# A minibinder against pyridoxamine 5'-phosphate oxidase

The binder covered a mixed surface of strands, loops and helices on pyridoxamine 5'-phosphate oxidase from a Chloroflexota bacterium, where exposed aromatic rings lay between charged patches. All structures and outcomes described here were computed, and none was confirmed by experiment.

Target sequence: MNVISTEAQKRLETEQNIWMGSVRPDGRPHLAPIWFVWEAGKIYVSTDPKSVKAHNIQSNPRVVMALESGLKPVICEGSAETVSAPWPEEIIAAFLKKYEWDITKEEQYNQLIAITPDRWLVW

Starting binder, 67 residues: DDDDRDINDHIEYFRMEIRRLLKRGASKEEILAVIERALELLKNSTGPKAKSFTAELREIAKKVLSQ

Folding the sequences together gives this model.
């Protein structure tokens, strides 16, 4: 697993959104922005189970995640996995802290996905 | 149908951003600007998710303007 700089980790902790790239069942790419938390070496998102991104990872778990800046890129390739309830308390707390969002009470965006990075591109 | 599914992931982002702005007590101008951007995203979309979110956005805008 790649080690990333303290500066990149700080940006993952503080930046509001990340672009999530996924692969449709027919191979076409999909890209959308999403709120995320960085916790224990993984990126977590909580999304609609009916969303394109949630559907895509069922057939192909490969994703690419990128912060917004092209001048100071933070890009990771990794594998997405749905996290079964009960969810780790640390993750629930991270979403509360970053977004004042209690994902345990969310009725629509309630599929928690963990992205385990396996390759980083950071400048 | 494919268009409606594709746009749903962007609707998610806009809904969450508007929820954040409302919770933080952002200005009317800031909330309406984000609503306007979301409506622009939806203007050529005719699926049920786009129609439902358009109605939601108009209700939020109405409430914001009435304050």
């Amino acid at each position: 697993m790649n080690v990333i700089s303290t500066e990149a980790q700080k940006r993952l902790e503080t930046e509001q959104n990340i672009w999530m790239g996924s692969v449709r069942p027919d191979g076409r790419p999909h890209l959308a922005p999403i709120w995320f938390v960085w916790e224990a070496g993984k990126i977590y998102v909580s999304t609609d189970p009916k969303s394109v991104k949630a559907h895509n990872i069922q057939s192909n778990p490969r994703v690419v995640m990128a912060l917004e800046s092209g001048l100071k890129p933070v890009i990771c390739e990794g594998s997405a996995e749905t996290v079964s309830a009960p969810w780790p308390e640390e993750i629930i707390a991270a979403f509360l802290k970053k977004y004042e969002w209690d994902i345990t009470k969310e009725e629509q965006y309630n599929q928690l996905i963990a992205i385990t990075p396996d390759r980083w591109l950071v400048w | 149908d494919d268009d409606d599914r594709d746009i749903n992931d962007h609707i998610e982002y806009f809904r969450m951003e508007i929820r954040r702005l409302l919770k933080r007590g952002a200005s009317k101008e800031e909330i309406l600007a984000v609503i306007e951007r979301a409506l622009e995203l939806l203007k050529n979309s005719t699926g049920p998710k786009a129609k439902s979110f358009t109605a939601e956005l108009r209700e939020i805008a109405k409430k914001v303007l009435s304050q």

The binder's first helix ran from target Arg24, His30 and Lys53, across Pro33 and Trp35, to Glu100, Glu106 and Tyr109. A script chose substitutions in the binder, and each mutant was compared with the baseline, meaning the best design up to that point.

## Tyr13 to Asp

Engineered into the starting design, Tyr13 to Asp greatly loosened predicted binding. The tyrosine had rested against target Asn17, Pro33 and Trp35, and the mutant could not be placed reliably. A short, charged side chain was probably a poor replacement for a ring on this largely nonpolar patch.

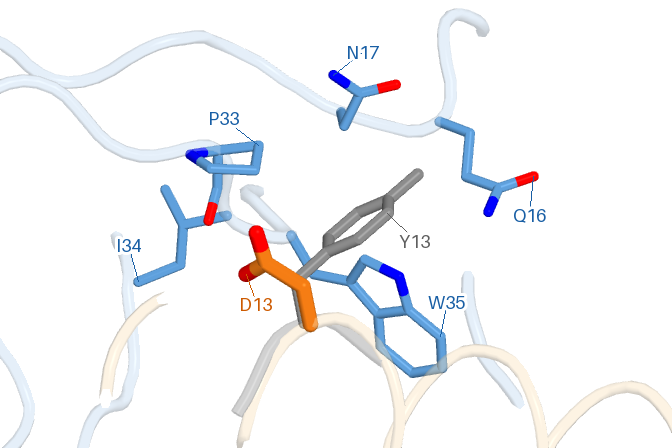
Tyr13 to Asp, overlaid on the earlier pose near target Asn17, Pro33 and Trp35, with the old side chain gray, the new one orange and target residues blue. Dashes in these pictures mark polar contacts in a single prediction; the text follows the consensus of the predictions, so the two can differ.

## Asp9 to Asn, Tyr13 to Arg and Arg19 to Tyr

Incorporating Asp9 to Asn, Tyr13 to Arg and Arg19 to Tyr sharply reduced predicted affinity. No dependable binding mode emerged. The mutant gave up the ring at position 13 and two salt bridges, from Asp9 to target Lys53 and from Arg19 to target Glu106, so no single loss could be blamed.

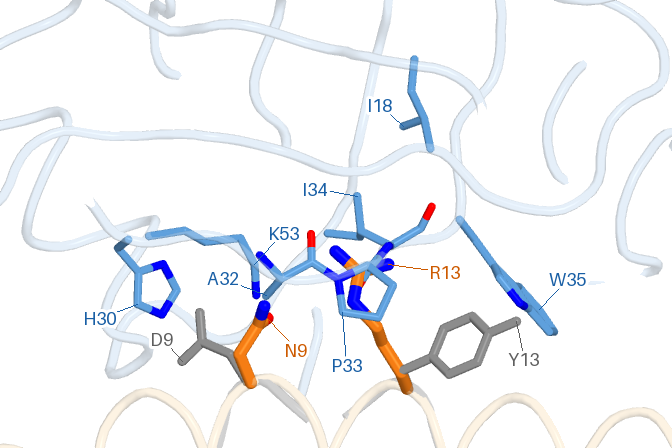
Asp9 to Asn and Tyr13 to Arg, overlaid on the earlier pose near target His30, Pro33, Trp35 and Lys53.

## Asp9 to Ser, Arg15 to Pro and Arg19 to Gln

For Asp9 to Ser, Arg15 to Pro and Arg19 to Gln, the computed verdict was strongly unfavorable. The complex was too uncertain to interpret. Both salt-bridging charges were again removed, and proline, which tends to disrupt helices, replaced an arginine that had hydrogen-bonded to target Tyr109.

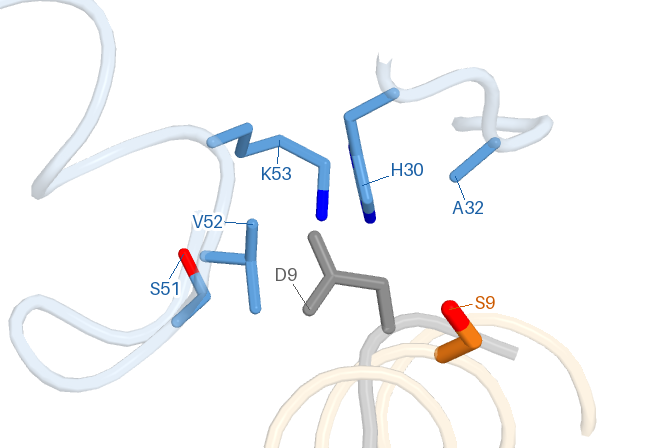
Asp9 to Ser beside target His30, Ser51, Val52 and Lys53.

## Arg20 to Leu

The Arg20 to Leu mutant was predicted to bind much more strongly than the baseline. Both side chains lay against target Trp35, but leucine may have covered the indole ring without the cost of partly burying a charge. Binder Glu17 also gained packing against target Gln16, as did binder Arg24 against target Glu100. This mutant became the baseline.

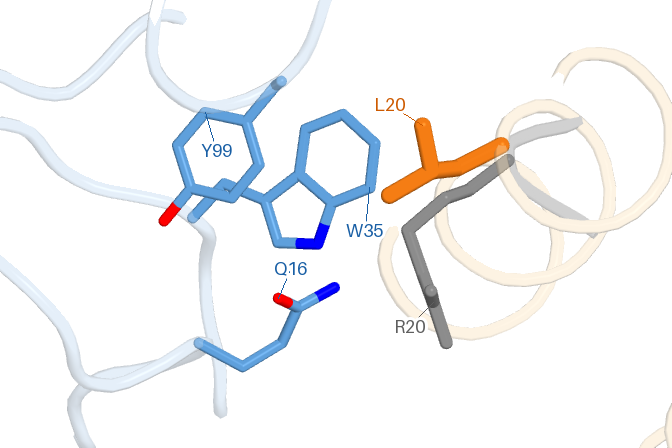
Arg20 to Leu beside target Gln16, Trp35 and Tyr99.

## Asp9 to Ser

Asp9 to Ser, on its own, was flagged for a large predicted loss of affinity. Asp9 had nestled among target His30, Ser51, Val52 and Lys53, hydrogen-bonding to the backbone of the last two and pairing with the lysine's charge. The mutant had no reliable placement, suggesting that one hydroxyl could not do the work of a carboxylate.

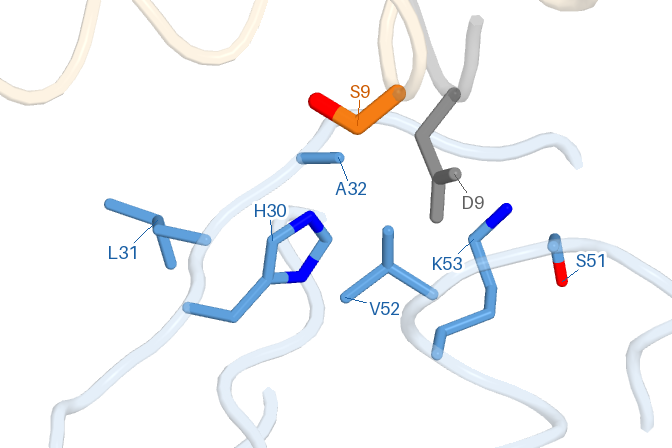
Asp9 to Ser, overlaid on the earlier pose near target His30, Ser51, Val52 and Lys53.

## Arg5 to Tyr, Asn8 to Leu and Asp9 to Asn

Relative to the baseline, the mutant with Arg5 to Tyr, Asn8 to Leu and Asp9 to Asn was predicted to bind far worse. Its position on the target was unresolved. Arg5 and Asn8 had only grazed target Val52 and Asp48, respectively, making the lost charge at position 9 the likeliest cause, though it was not isolated.

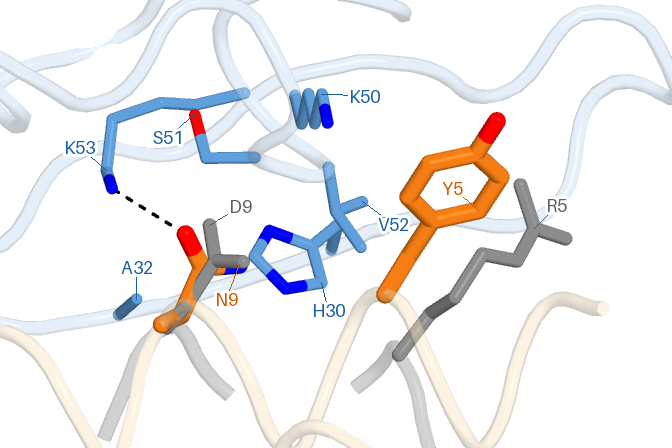
Asp9 to Asn and Arg5 to Tyr beside target His30, Val52 and Lys53.

## Asp9 to Glu, Tyr13 to Asn and Glu17 to Tyr

Engineered together, Asp9 to Glu, Tyr13 to Asn and Glu17 to Tyr greatly loosened modelled binding. No trustworthy complex resulted. Glutamate kept the charge at position 9 but may have been too long. The mutant also lacked the Tyr13 ring and the Glu17 carboxylate, which had hydrogen-bonded to target Gln16 and Trp35, so the cause stayed open.

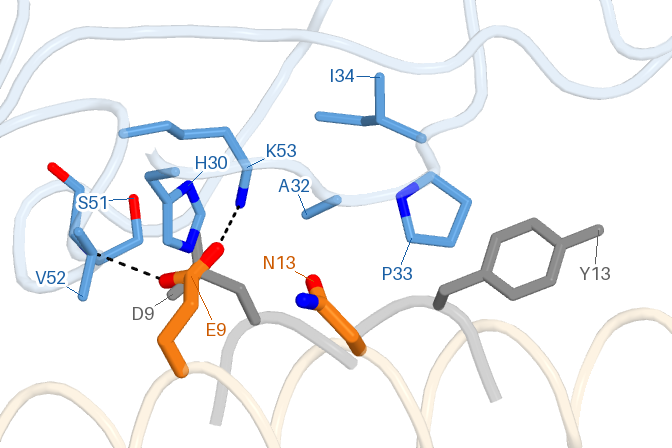
Asp9 to Glu and Tyr13 to Asn beside target His30, Pro33, Val52 and Lys53.

## His10 to Tyr

Incorporating His10 to Tyr reduced predicted affinity. Tyrosine kept the histidine's packing on target Ala32 and Pro33 and added a hydrogen bond to the backbone of Leu31. Farther along, however, binder Glu17 lost its packing on target Gln16 and Trp35, and binder Arg24 its packing on target Glu100. The larger ring may have shifted the helix.

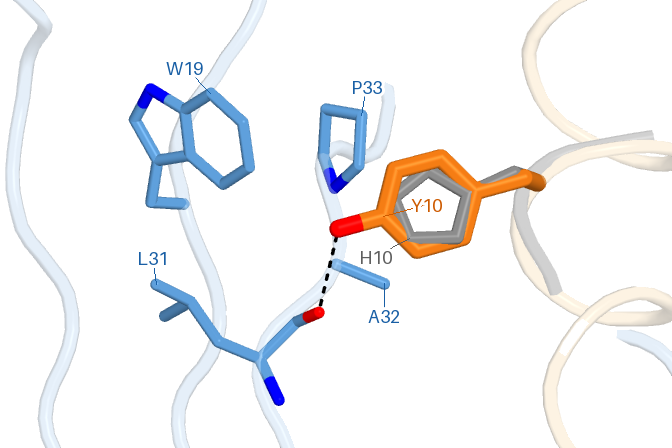
His10 to Tyr beside target Trp19, Leu31, Ala32 and Pro33.

## Arg19 to Trp

For Arg19 to Trp, the computed verdict was neutral. The salt bridge to target Glu106 gave way to packing against target Trp35 and Trp101. Binder Leu20 reached target Tyr99, while binder Lys23 lost its hydrogen bond to the backbone of target Glu100. Aromatic contact apparently offset the polar losses, and the baseline kept arginine.

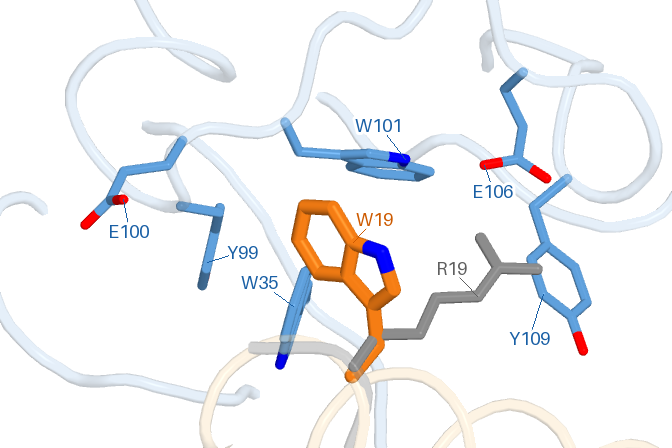
Arg19 to Trp beside target Trp35, Trp101 and Glu106.

## Asp9 to Ala

The Asp9 to Ala mutant was predicted to bind much more weakly than the baseline. It could not be positioned with confidence. A methyl group can neither accept hydrogen bonds from the backbone of target Val52 and Lys53 nor pair with the lysine, so this result, like that for serine, pointed to the carboxylate as an anchor.

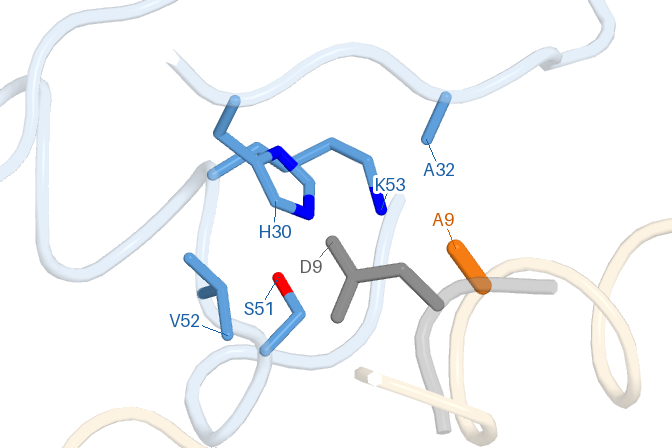
Asp9 to Ala beside target His30, Ser51, Val52 and Lys53.

## Arg19 to Ser

Arg19 to Ser was flagged for a steep drop in predicted affinity. Serine made no lasting contact in place of the salt bridge to target Glu106, and binder Glu17 stopped packing on target Gln16. Since tryptophan had been tolerated, position 19 seemed to need a side chain large enough to reach the target, whether charged or aromatic.

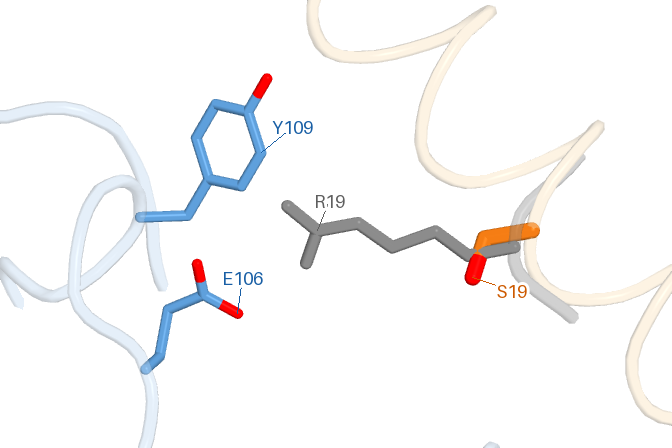
Arg19 to Ser beside target Glu106 and Tyr109.

## Arg5 to Phe, Asp9 to Ala and Arg24 to Tyr

Relative to the baseline, the mutant with Arg5 to Phe, Asp9 to Ala and Arg24 to Tyr was expected to bind far worse. It had no well-defined placement. Binder Arg24 had formed a salt bridge with target Glu100, but Asp9 to Ala alone had been similarly damaging, so little could be learned about either new ring.

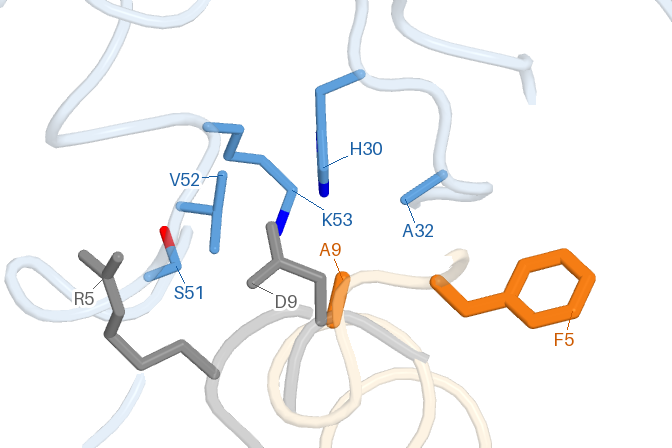
Asp9 to Ala and Arg5 to Phe, overlaid on the earlier pose near target His30, Val52 and Lys53.

## Glu17 to Asn

Engineered into the baseline, Glu17 to Asn roughly preserved predicted binding. Asparagine still touched target Trp35 but lacked the glutamate's hydrogen bonds to that residue and Gln16. Binder Tyr13 also lost its hydrogen bond to target Asn17. These bonds apparently contributed little, perhaps because water could replace them. The baseline kept glutamate.

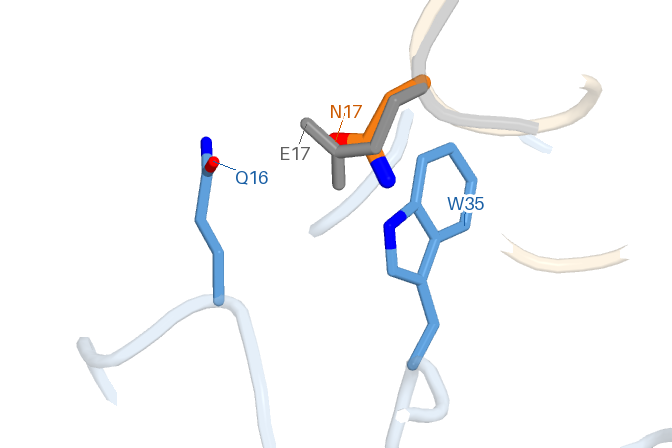
Glu17 to Asn beside target Gln16 and Trp35.

## Asp6 to Leu, Arg15 to Asp and Lys23 to Arg

Incorporating Asp6 to Leu, Arg15 to Asp and Lys23 to Arg boosted predicted affinity. Leu6 only brushed target Arg24, with which Asp6 had formed a salt bridge, but binder Asp4 now paired with both target Arg24 and Arg28. Asp15 retained the hydrogen bond and packing with target Tyr109 despite the charge reversal.

Binder Arg23 hydrogen-bonded to the backbones of target Tyr99 and Glu100, where lysine had reached only Glu100, plausibly because a guanidinium group spreads its donors more widely. Some contacts were lost, including binder His10 against target Ala32. No substitution could be credited individually, and all three entered the baseline.

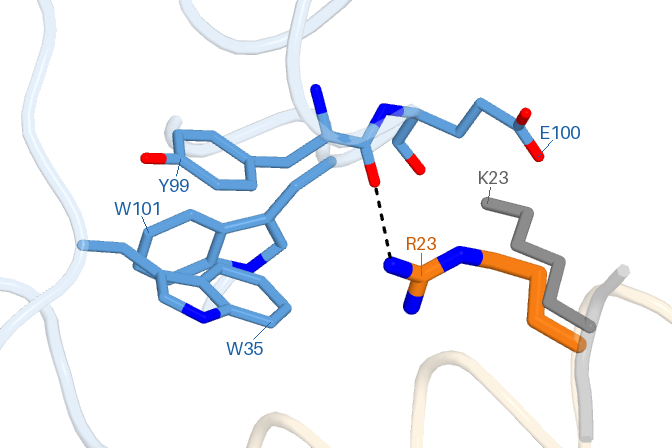
Lys23 to Arg beside target Trp35, Tyr99, Glu100 and Trp101.

## Tyr13 to Phe

For Tyr13 to Phe, the computed verdict was unfavorable. In this baseline, tyrosine hydrogen-bonded to target Gln16 and packed against Asn17, Pro33, Ile34 and Trp35. Phenylalanine kept only the Asn17 and Pro33 contacts, and new hydrogen bonds from binder Glu12 and Glu17 did not compensate. The hydroxyl probably helped seat the ring.

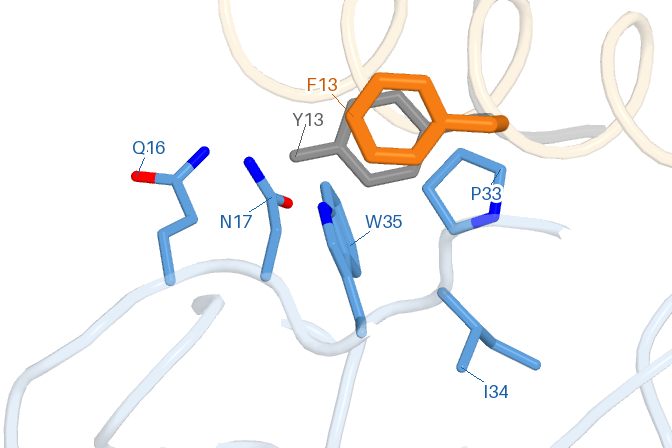
Tyr13 to Phe beside target Gln16, Asn17, Pro33, Ile34 and Trp35.

## Arg5 to Tyr, Ile7 to Leu and Tyr13 to Phe

The mutant with Arg5 to Tyr, Ile7 to Leu and Tyr13 to Phe was predicted to bind more weakly than the baseline. Tyr5 lay against target Arg24 and Val52, but binder Asp4 lost its salt bridges. Position 7 stayed clear of the target. Phe13 shed the same contacts as before and may have accounted for the decline.

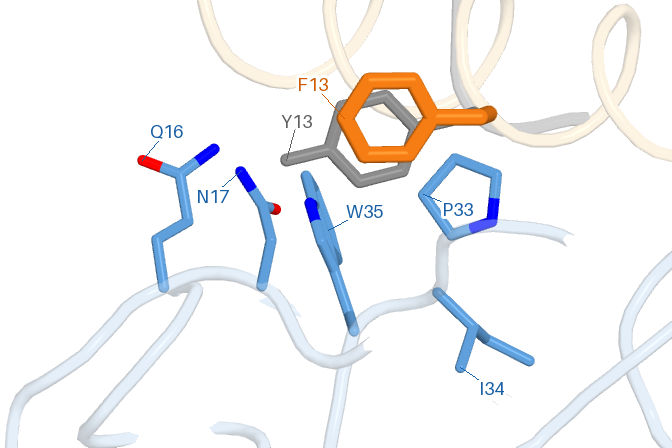
Tyr13 to Phe in the triple mutant, beside target Gln16, Pro33 and Trp35.

## His10 to Tyr in the Leu6, Asp15, Arg23 background

His10 to Tyr was flagged here for a large loss of predicted affinity. Histidine had packed on target Pro33, and tyrosine touched both Pro33 and target Trp19. The contacts did not explain the drop, although both backgrounds favored the smaller ring.

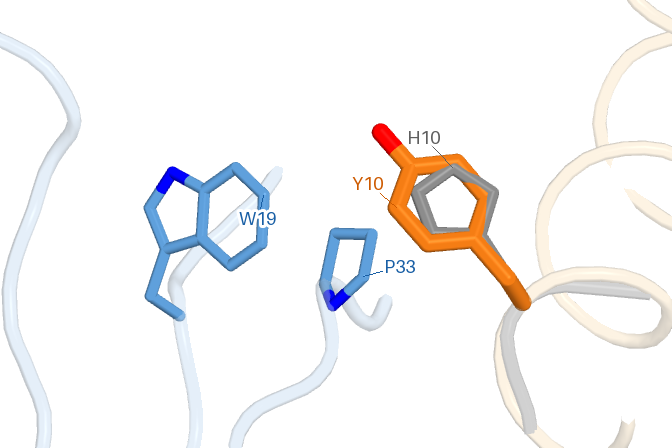
His10 to Tyr beside target Trp19 and Pro33.

## Asp2 to Glu, Arg5 to Tyr and His10 to Tyr

Relative to the baseline, the mutant with Asp2 to Glu, Arg5 to Tyr and His10 to Tyr was predicted to bind worse. Glu2 took over the salt bridges to target Arg24 and Arg28 from binder Asp4. Tyr5 packed against target Arg24, His30 and Val52 and hydrogen-bonded to the backbone of Pro29. The decline was milder than with Tyr10 alone, so the other two substitutions together may have partly compensated.

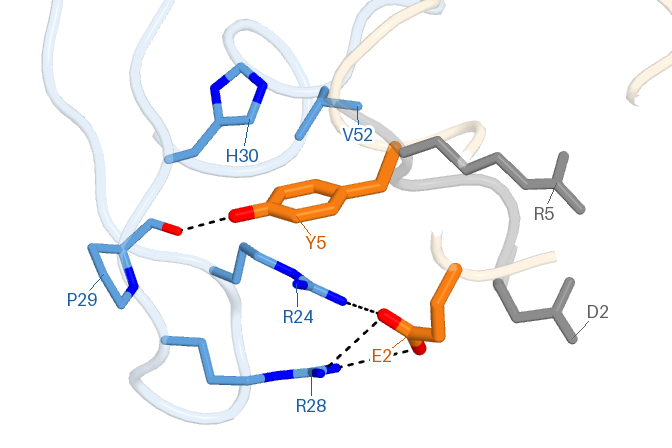
Arg5 to Tyr and Asp2 to Glu beside target Arg24, Arg28, Pro29, His30 and Val52.

## Leu41 to Phe

Engineered into the baseline, Leu41 to Phe loosened predicted binding. Neither side chain, on the binder's second helix, kept contact with the target. Binder Arg23 gained packing on target Trp101, while binder Asp4 lost its bonds to target Arg24 and Arg28. Any effect was presumably indirect, perhaps through altered packing within the binder.

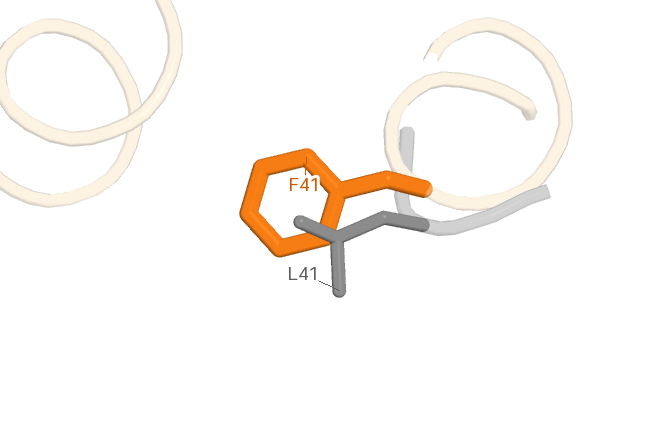
Leu41 to Phe, with no target residue near enough to be drawn.

## The best design

The best design carried Asp6 to Leu, Arg15 to Asp, Arg20 to Leu and Lys23 to Arg. It was predicted to bind far better than the starting design, with a confidently modelled interface.

Final sequence: DDDDRLINDHIEYFDMEIRLLLRRGASKEEILAVIERALELLKNSTGPKAKSFTAELREIAKKVLSQ

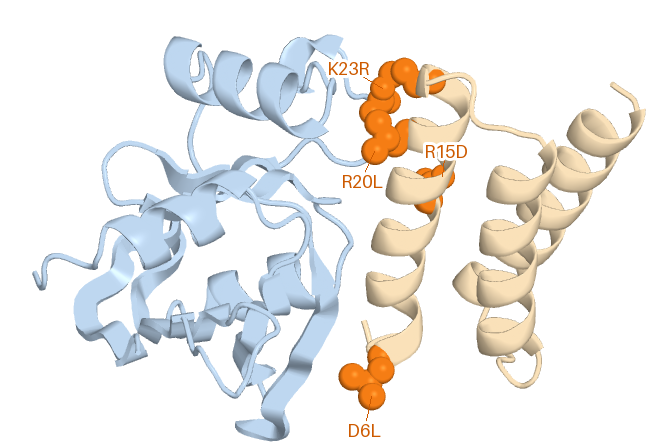
The final complex, with the target pale blue, the binder pale orange and side chains that differ from the start as orange spheres.

## What the target wanted from a binder

The predictions favored an aspartate at binder position 9, set against the backbone of target Val52 and Lys53, and a tyrosine at 13 spanning target Gln16 to Trp35. Every mutant that changed either fared worse. Leucine was strongly preferred to arginine at 20, over target Trp35, and position 19 needed reach, supplied by arginine or tryptophan. Binder Glu12, paired with target Lys53, and Met16, against target Trp35, Trp101 and Tyr109, also lined the interface but were never varied.

At the ends, the favored design matched charges, with binder Asp4 facing target Arg24 and Arg28, and binder Arg23 and Arg24 facing the loop around target Glu100. Positions 15 and 17 appeared more tolerant. The predictions argued against serine or alanine at 9, aspartate or phenylalanine at 13, serine at 19, tyrosine at 10 despite its added contacts, and phenylalanine at 41.